Engineer: The target is a bacterial DUF1330 domain-containing protein: MEAYFIISYDIVDFETFQNYPPAVLGILQQYGGELLVSDTDAVVIEGERKMMHAIIKFPSQEMAMECFNSEEYQAVRAFRVNSTKDNTVIMAKAFNPNA

The starting nanobody is: QVQLVESGGGLVQPGGSLRLSCAASGFDPETEAYIAMGWFRQAPGQGLEAVAAILIIFNITYYADSVKGRFTISRDNSKNTLYLQMNSLRAEDTAVYYCAARAYTSSGLLTGKTYWGQGTLVTVSS

Folding the sequences together gives this model.
Amino acid sequence: MEAYFIISYDIVDFETFQNYPPAVLGILQQYGGELLVSDTDAVVIEGERKMMHAIIKFPSQEMAMECFNSEEYQAVRAFRVNSTKDNTVIMAKAFNPNA
Amino acid sequence: QVQLVESGGGLVQPGGSLRLSCAASGFDPETEAYIAMGWFRQAPGQGLEAVAAILIIFNITYYADSVKGRFTISRDNSKNTLYLQMNSLRAEDTAVYYCAARAYTSSGLLTGKTYWGQGTLVTVSS
Repeated sequence: MEAYFIISYDIVDFETFQNYPPAVLGILQQYGGELLVSDTDAVVIEGERKMMHAIIKFPSQEMAMECFNSEEYQAVRAFRVNSTKDNTVIMAKAFNPNA
Repeated sequence: QVQLVESGGGLVQPGGSLRLSCAASGFDPETEAYIAMGWFRQAPGQGLEAVAAILIIFNITYYADSVKGRFTISRDNSKNTLYLQMNSLRAEDTAVYYCAARAYTSSGLLTGKTYWGQGTLVTVSS
């Protein structure tokens, strides 16, 4: 069953942040991750937005957590954490009404 | 041997507008890719401040809080040119503005070289 990371944050230190997307893209791909949304101009329909909204699809919850917990990802996580505020990183399951 | 050439700076009154241009050349698109391009500024006696940037392949656009709603960064892929449209200019926008580009080779995933232009002076004075 596919899983999704649903991500939002504000960027407060662009110099540090700019290292994160290139460093993380290949790591996501190693675990079957697919970047579906990366949007710094998301439209507010209701509520409030952050500067960045992203969605990453994985083949399973296990693969998503293996990616997040991997040595490779943890080594670059600091680029995001130290350069952003109000982070949300949550894992959600794919909707499958036939399961 | 990437080269960045800025233009469009000058003297303008408060409330006015300028458009900065940055022409990039010397980049080998088969072996190198721009990861980010952006505008930085330095006012007299101040450090370098990131004004606006694009992380090109990630569709990420960044603006400093001080310029949001007034400045617009854009890129013309056909001319390999970066723009900064600066509207509603204020005295505190007075600075030397630098174009910067960060590029990675296909073999260098985590490291990139930052290229800088010569700078163009923007003076906002009544």

Analyst: Every structure and mutation effect here is inferred from computational predictions rather than measured.

Engineer: Numbering each chain sequentially, binder F58 in CDR2 rests against target P21, P22 and L25, and its backbone hydrogen-bonds to target S38. Is F to R at position 58 enhancing, neutral or detrimental?

Analyst: Detrimental, by prediction. No reliable pose emerges, but charged arginine probably suits that nonpolar patch poorly.

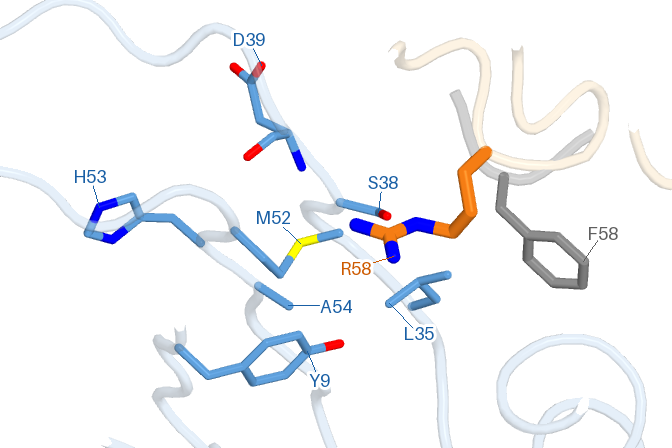
F to R at position 58, overlaid on the incumbent's pose, with the old side chain gray, the new orange, and target residues including S38 and D39 blue. The close-ups each come from a single predicted structure, whose polar contacts are dashed; the text counts only contacts that most of the models share.

Engineer: Binder I60 contacts target F17, T40 and M52, while CDR3's L110 meets target A23. How does I to L at position 60 with L to F at position 110 compare?

Analyst: It probably underperforms the incumbent. Its placement is uncertain, and neither mutation can be blamed alone.

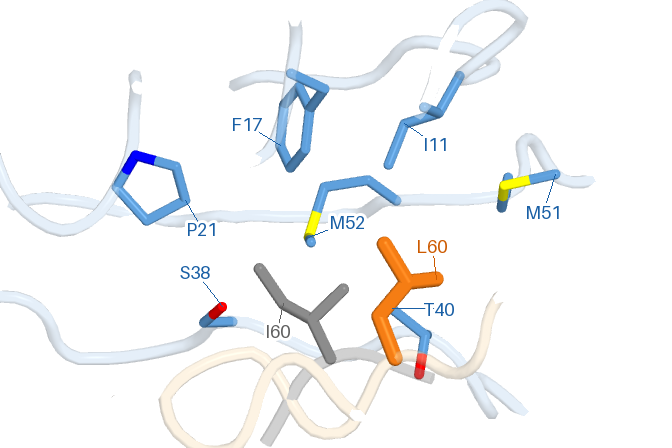
I to L at position 60, near target F17, T40 and M52.

Engineer: Binder Y104 grazes target N19. Does Y to T at position 104, with F to T at position 58 on the proline patch, lose affinity?

Analyst: Yes, a large loss is predicted. There is no dependable pose, though removing both rings plausibly sacrifices packing.

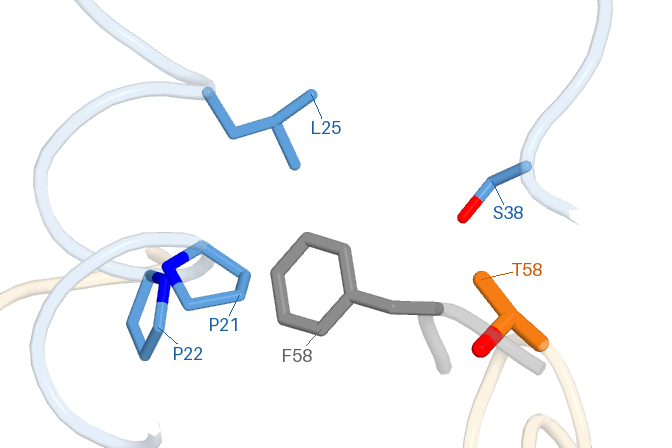
F to T at position 58, overlaid near target P21, P22 and L25.

Engineer: Binder Y62 lies against target I11 and F14. Would Y to L at position 62 with Y to M at position 104 bind any differently?

Analyst: Yes, more weakly, the predictions suggest. The new contacts are unresolved, but aliphatic side chains may replace the flat rings poorly.

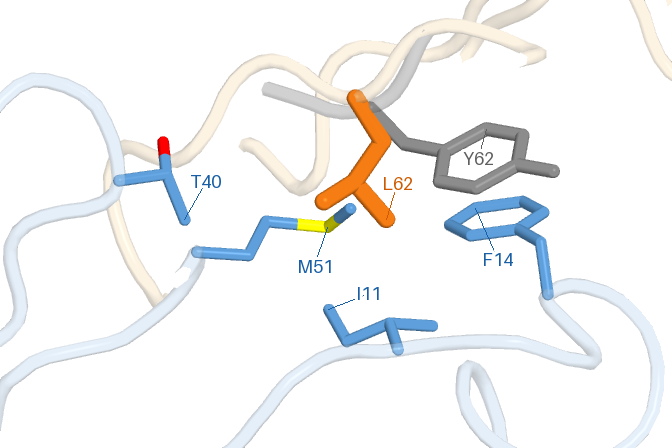
Y to L at position 62, overlaid near target I11 and F14.

Engineer: Binder L55 touches target F14, Q18 and P21. Classify L to S at position 55, with I to Y at position 60 beside target F17.

Analyst: Predicted to be detrimental, without a settled pose. Serine may give up nonpolar contact, or tyrosine may crowd its site.

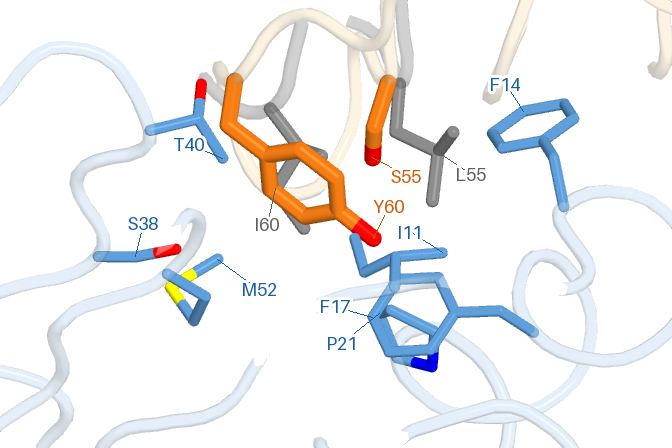
L to S at position 55 and I to Y at position 60, overlaid near target F14, F17 and P21.

Engineer: Binder N59 brushes target S38 and T40. Evaluate N to S at position 59 with I to T at position 60 next door.

Analyst: This mutant likely trails the incumbent. Its geometry is unclear, though threonine would offer target F17 and M52 less hydrophobic surface.

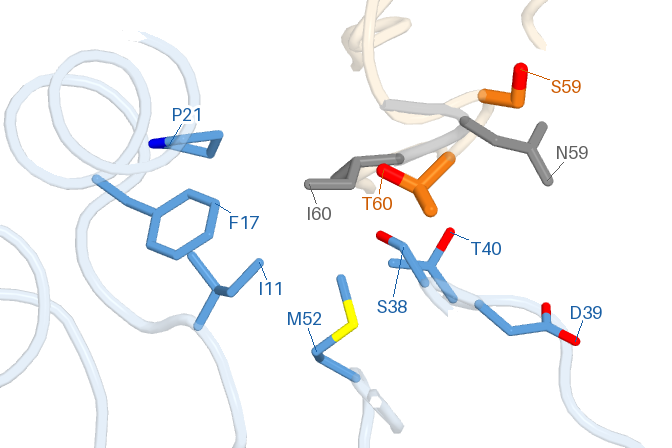
N to S at position 59 and I to T at position 60, overlaid near target F17, S38 and T40.

Engineer: Binder A53 contacts target F14, and binder R102 hydrogen-bonds to target N19. Does A to F at position 53 with R to L at position 102 cost affinity?

Analyst: Yes, predicted affinity falls. No pose is trustworthy, but leucine's side chain cannot keep that bond, and phenylalanine may be too bulky.

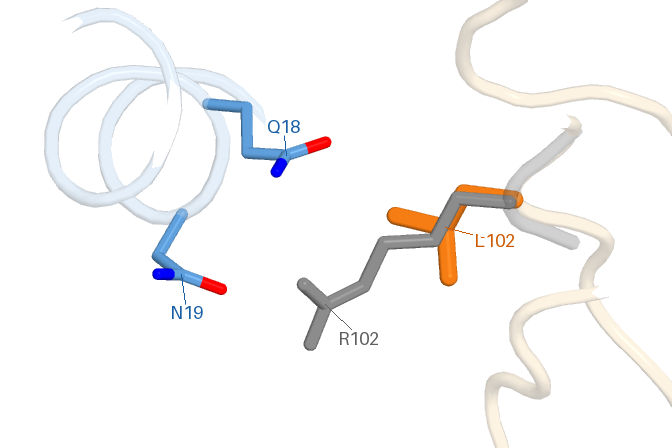
R to L at position 102, overlaid near target Q18 and N19.

Engineer: Binder I57 has no consistent target contact, and Y104 only skims target N19. Would I to G at position 57 with Y to W at position 104 change binding?

Analyst: Yes, predicted binding is far stronger, making this the incumbent. W104 packs against target Q18, N19 and P22 and hydrogen-bonds to N19. Binder Y34 gains target P22 and L25, while binder L55 leaves target F14. The larger ring plausibly covers the helix better, though G57, without steady contact, might help the loop bend.

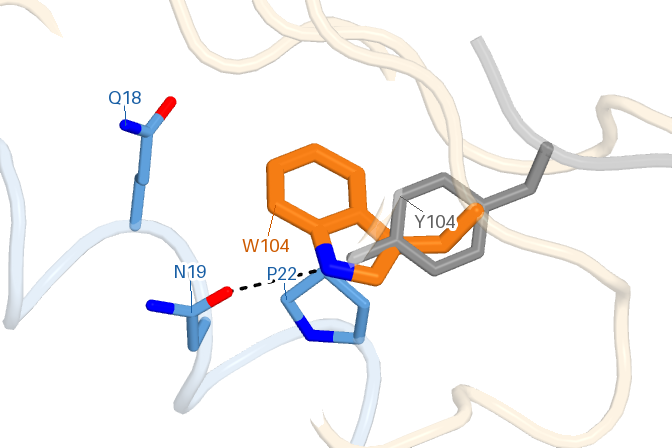
Y to W at position 104, near target Q18, N19 and P22.

Engineer: Binder N59 lightly touches target S38 and T40, and binder Y62 covers target I11 and F14. How would you classify N to L at position 59 with Y to L at position 62?

Analyst: Strongly detrimental in the predictions. L59 has no steady partner, and L62 meets target F14 and T40. The pose shifts and binder Y34 loses its packing, suggesting the replaced residues help orient the nanobody.

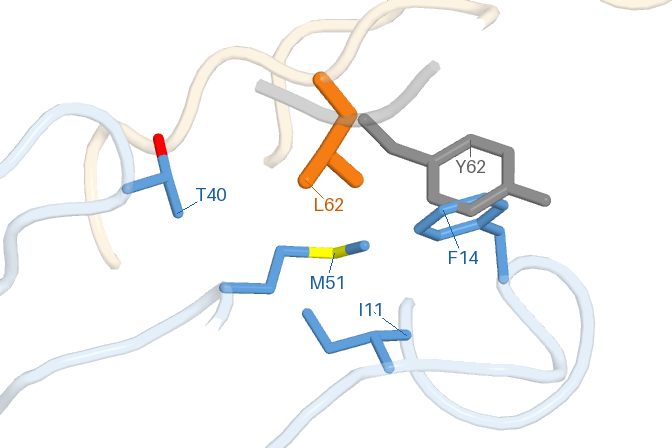
Y to L at position 62, near target I11, F14 and T40.

Engineer: In CDR1, Y34 sits on target P22 and L25, while CDR3's G112 grazes target N19. Evaluate Y to W at position 34 with G to T at position 112.

Analyst: It probably falls far below the incumbent. Both add bulk, but without a reliable pose, crowding is only a guess.

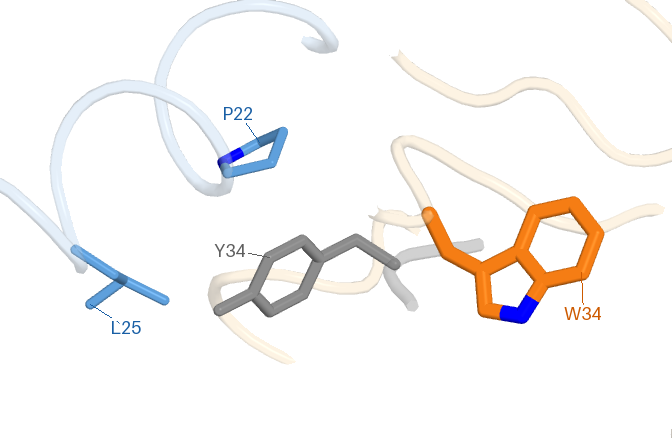
Y to W at position 34, near target P22 and L25.

Engineer: Binder T114 in CDR3 lacks a steady target partner. Does T to D at position 114 lose affinity?

Analyst: No, it gains predicted affinity and becomes the incumbent. D114 sits near the like-charged target E15, normally unfavorable, and binder F40 loses contact with E15. However, binder R102 gains a salt bridge to E15 and a hydrogen bond to its backbone, so aspartate may help by positioning that arginine.

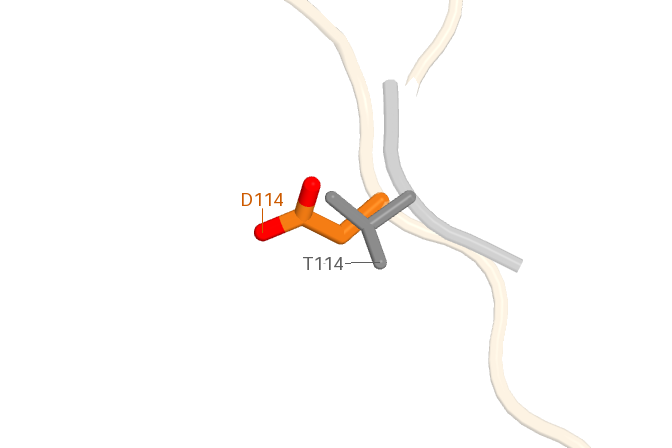
T to D at position 114, with no target residue close enough to draw.

Engineer: Binder W104 spans target Q18, N19 and P22. Would W to L at position 104 bind differently?

Analyst: Yes, far more weakly, by prediction. Leucine scarcely reaches P22, and binder R102 loses its bond to the target E15 backbone. Tryptophan's broad ring appears important in its own right.

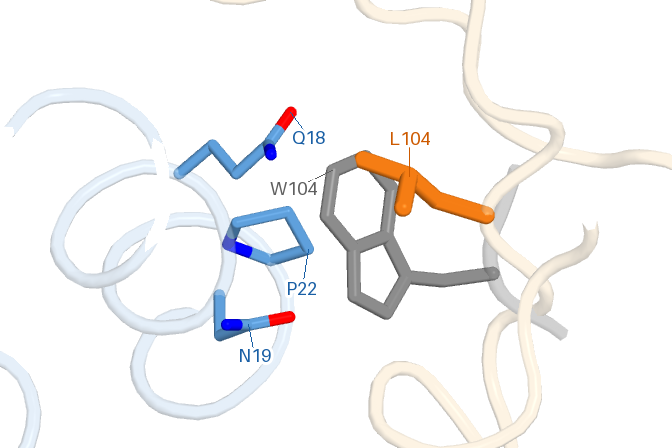
W to L at position 104, near target Q18, N19 and P22.

Engineer: Binder L110 now rests on target F79. Classify L to F at position 110.

Analyst: Severely detrimental to computed affinity. F110 meets target V76 instead, and binder N59 loses a hydrogen bond to the target S38 backbone. The rigid ring may not fit where leucine does.

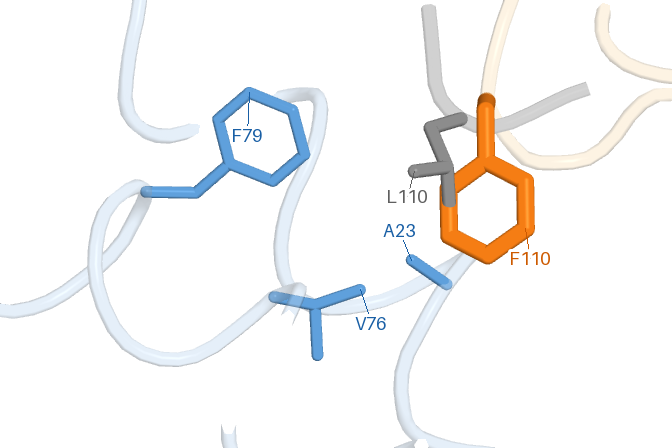
L to F at position 110, near target A23, V76 and F79.

Engineer: Binder I60 contacts target F17, P21, T40 and M52, and binder Y62 contacts target I11, F14 and M51. Evaluate I to L at position 60 with Y to R at position 62.

Analyst: It probably underperforms the incumbent by a wide margin. The pose is unresolved, but altered branching or added charge could disrupt this largely hydrophobic surface.

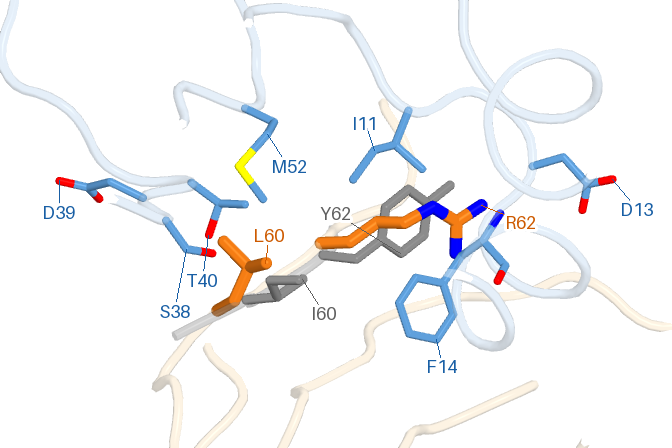
I to L at position 60 and Y to R at position 62, overlaid near target I11, F14 and M52.

Engineer: Binder F58 covers target P21, P22 and L25, adjoining I60's nonpolar site. Does F to Y at position 58 with I to R at position 60 lose affinity?

Analyst: Yes, a steep drop is expected. No clear pose results, though burying either a hydroxyl or a charge could be costly.

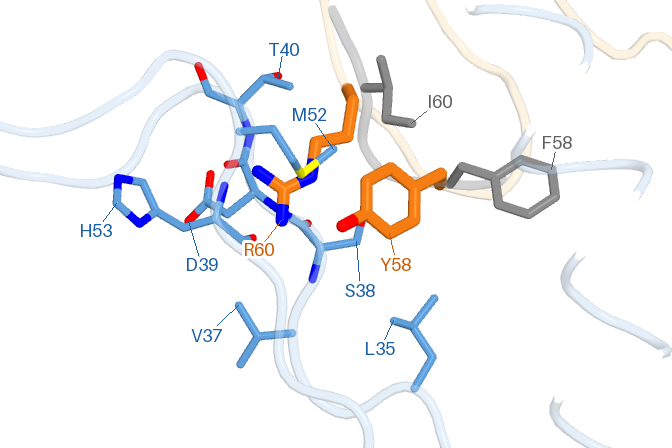
F to Y at position 58 and I to R at position 60, overlaid near target S38, T40 and M52.

Engineer: In CDR1, E32 has no lasting target contact and A36 just reaches target Q18. Would E to F at position 32 with A to S at position 36 alter binding?

Analyst: Yes, modelled binding strengthens, and this becomes the incumbent. S36 hydrogen-bonds to Q18, although binder W104 loses target N19. The new bond may explain the gain, but F32, despite having no steady contact, could contribute indirectly.

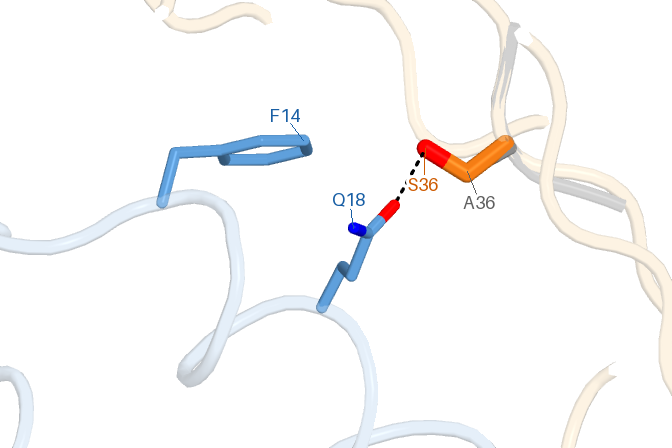
A to S at position 36, near target F14 and Q18.

Engineer: Binder L55 touches target P21, and binder L109 brushes target P22 and A23. Classify L to I at position 55 with L to D at position 109.

Analyst: Neutral in the predictions, so the incumbent stays. I55 reaches target F14, F17, Q18 and P21, while D109 has no steady partner. The extra contacts bring no evident gain, perhaps because the mutations offset each other.

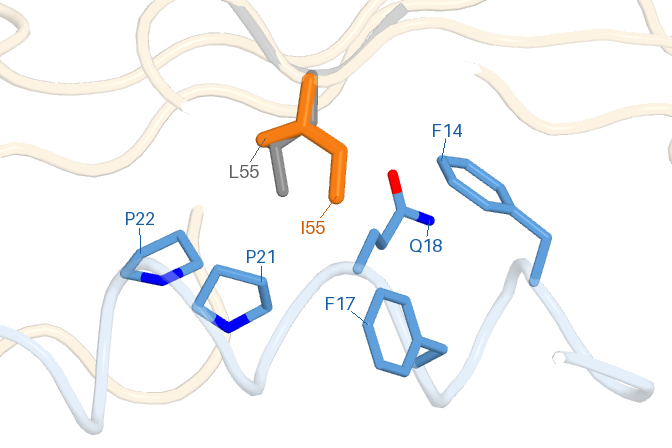
L to I at position 55, near target F14, F17, Q18 and P21.

Engineer: Binder S36 hydrogen-bonds to target Q18. How does S to I at position 36 compare?

Analyst: It probably fares far worse than the incumbent. I36 presses against target F14 and Q18 without that bond, and binder F58, I60 and Y62 lose target P22, F17 and M51, respectively. Its bulk may displace CDR2.

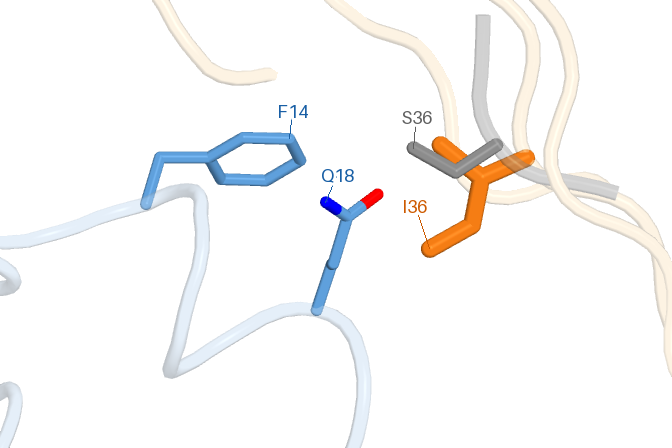
S to I at position 36, near target F14 and Q18.

Engineer: Which design ranks best overall?

Analyst: The one carrying F32, S36, G57, W104 and D114, predicted to bind far better than the start: QVQLVESGGGLVQPGGSLRLSCAASGFDPETFAYISMGWFRQAPGQGLEAVAAILIGFNITYYADSVKGRFTISRDNSKNTLYLQMNSLRAEDTAVYYCAARAWTSSGLLTGKDYWGQGTLVTVSS

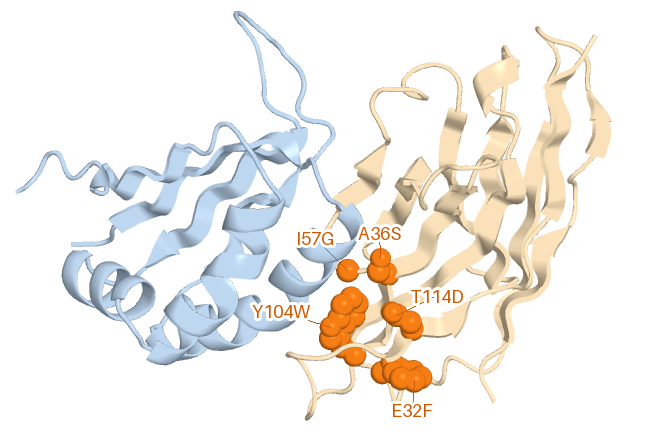
The final complex, with the target pale blue, the binder pale orange and side chains differing from the start as orange spheres.

Engineer: What does this target want from a binder?

Analyst: The predictions favor a hydrophobic CDR2, with F58 on target P21, P22 and L25, I60 on target F17 and M52, and Y62 on target I11, F14 and M51. Evidence for I60 and Y62 comes only from paired mutations. The backbones of binder F58 and T61 add hydrogen bonds to target S38 and T40.

Along the target helix, they favor the binder's broad W104 ring over target Q18 and P22, its small, polar S36 bonding to target Q18, and its positive R102 pairing with target E15. They disfavor arginine in the binder's hydrophobic patch, isoleucine's bulk at position 36, shrinking position 104 to leucine, and phenylalanine at position 110.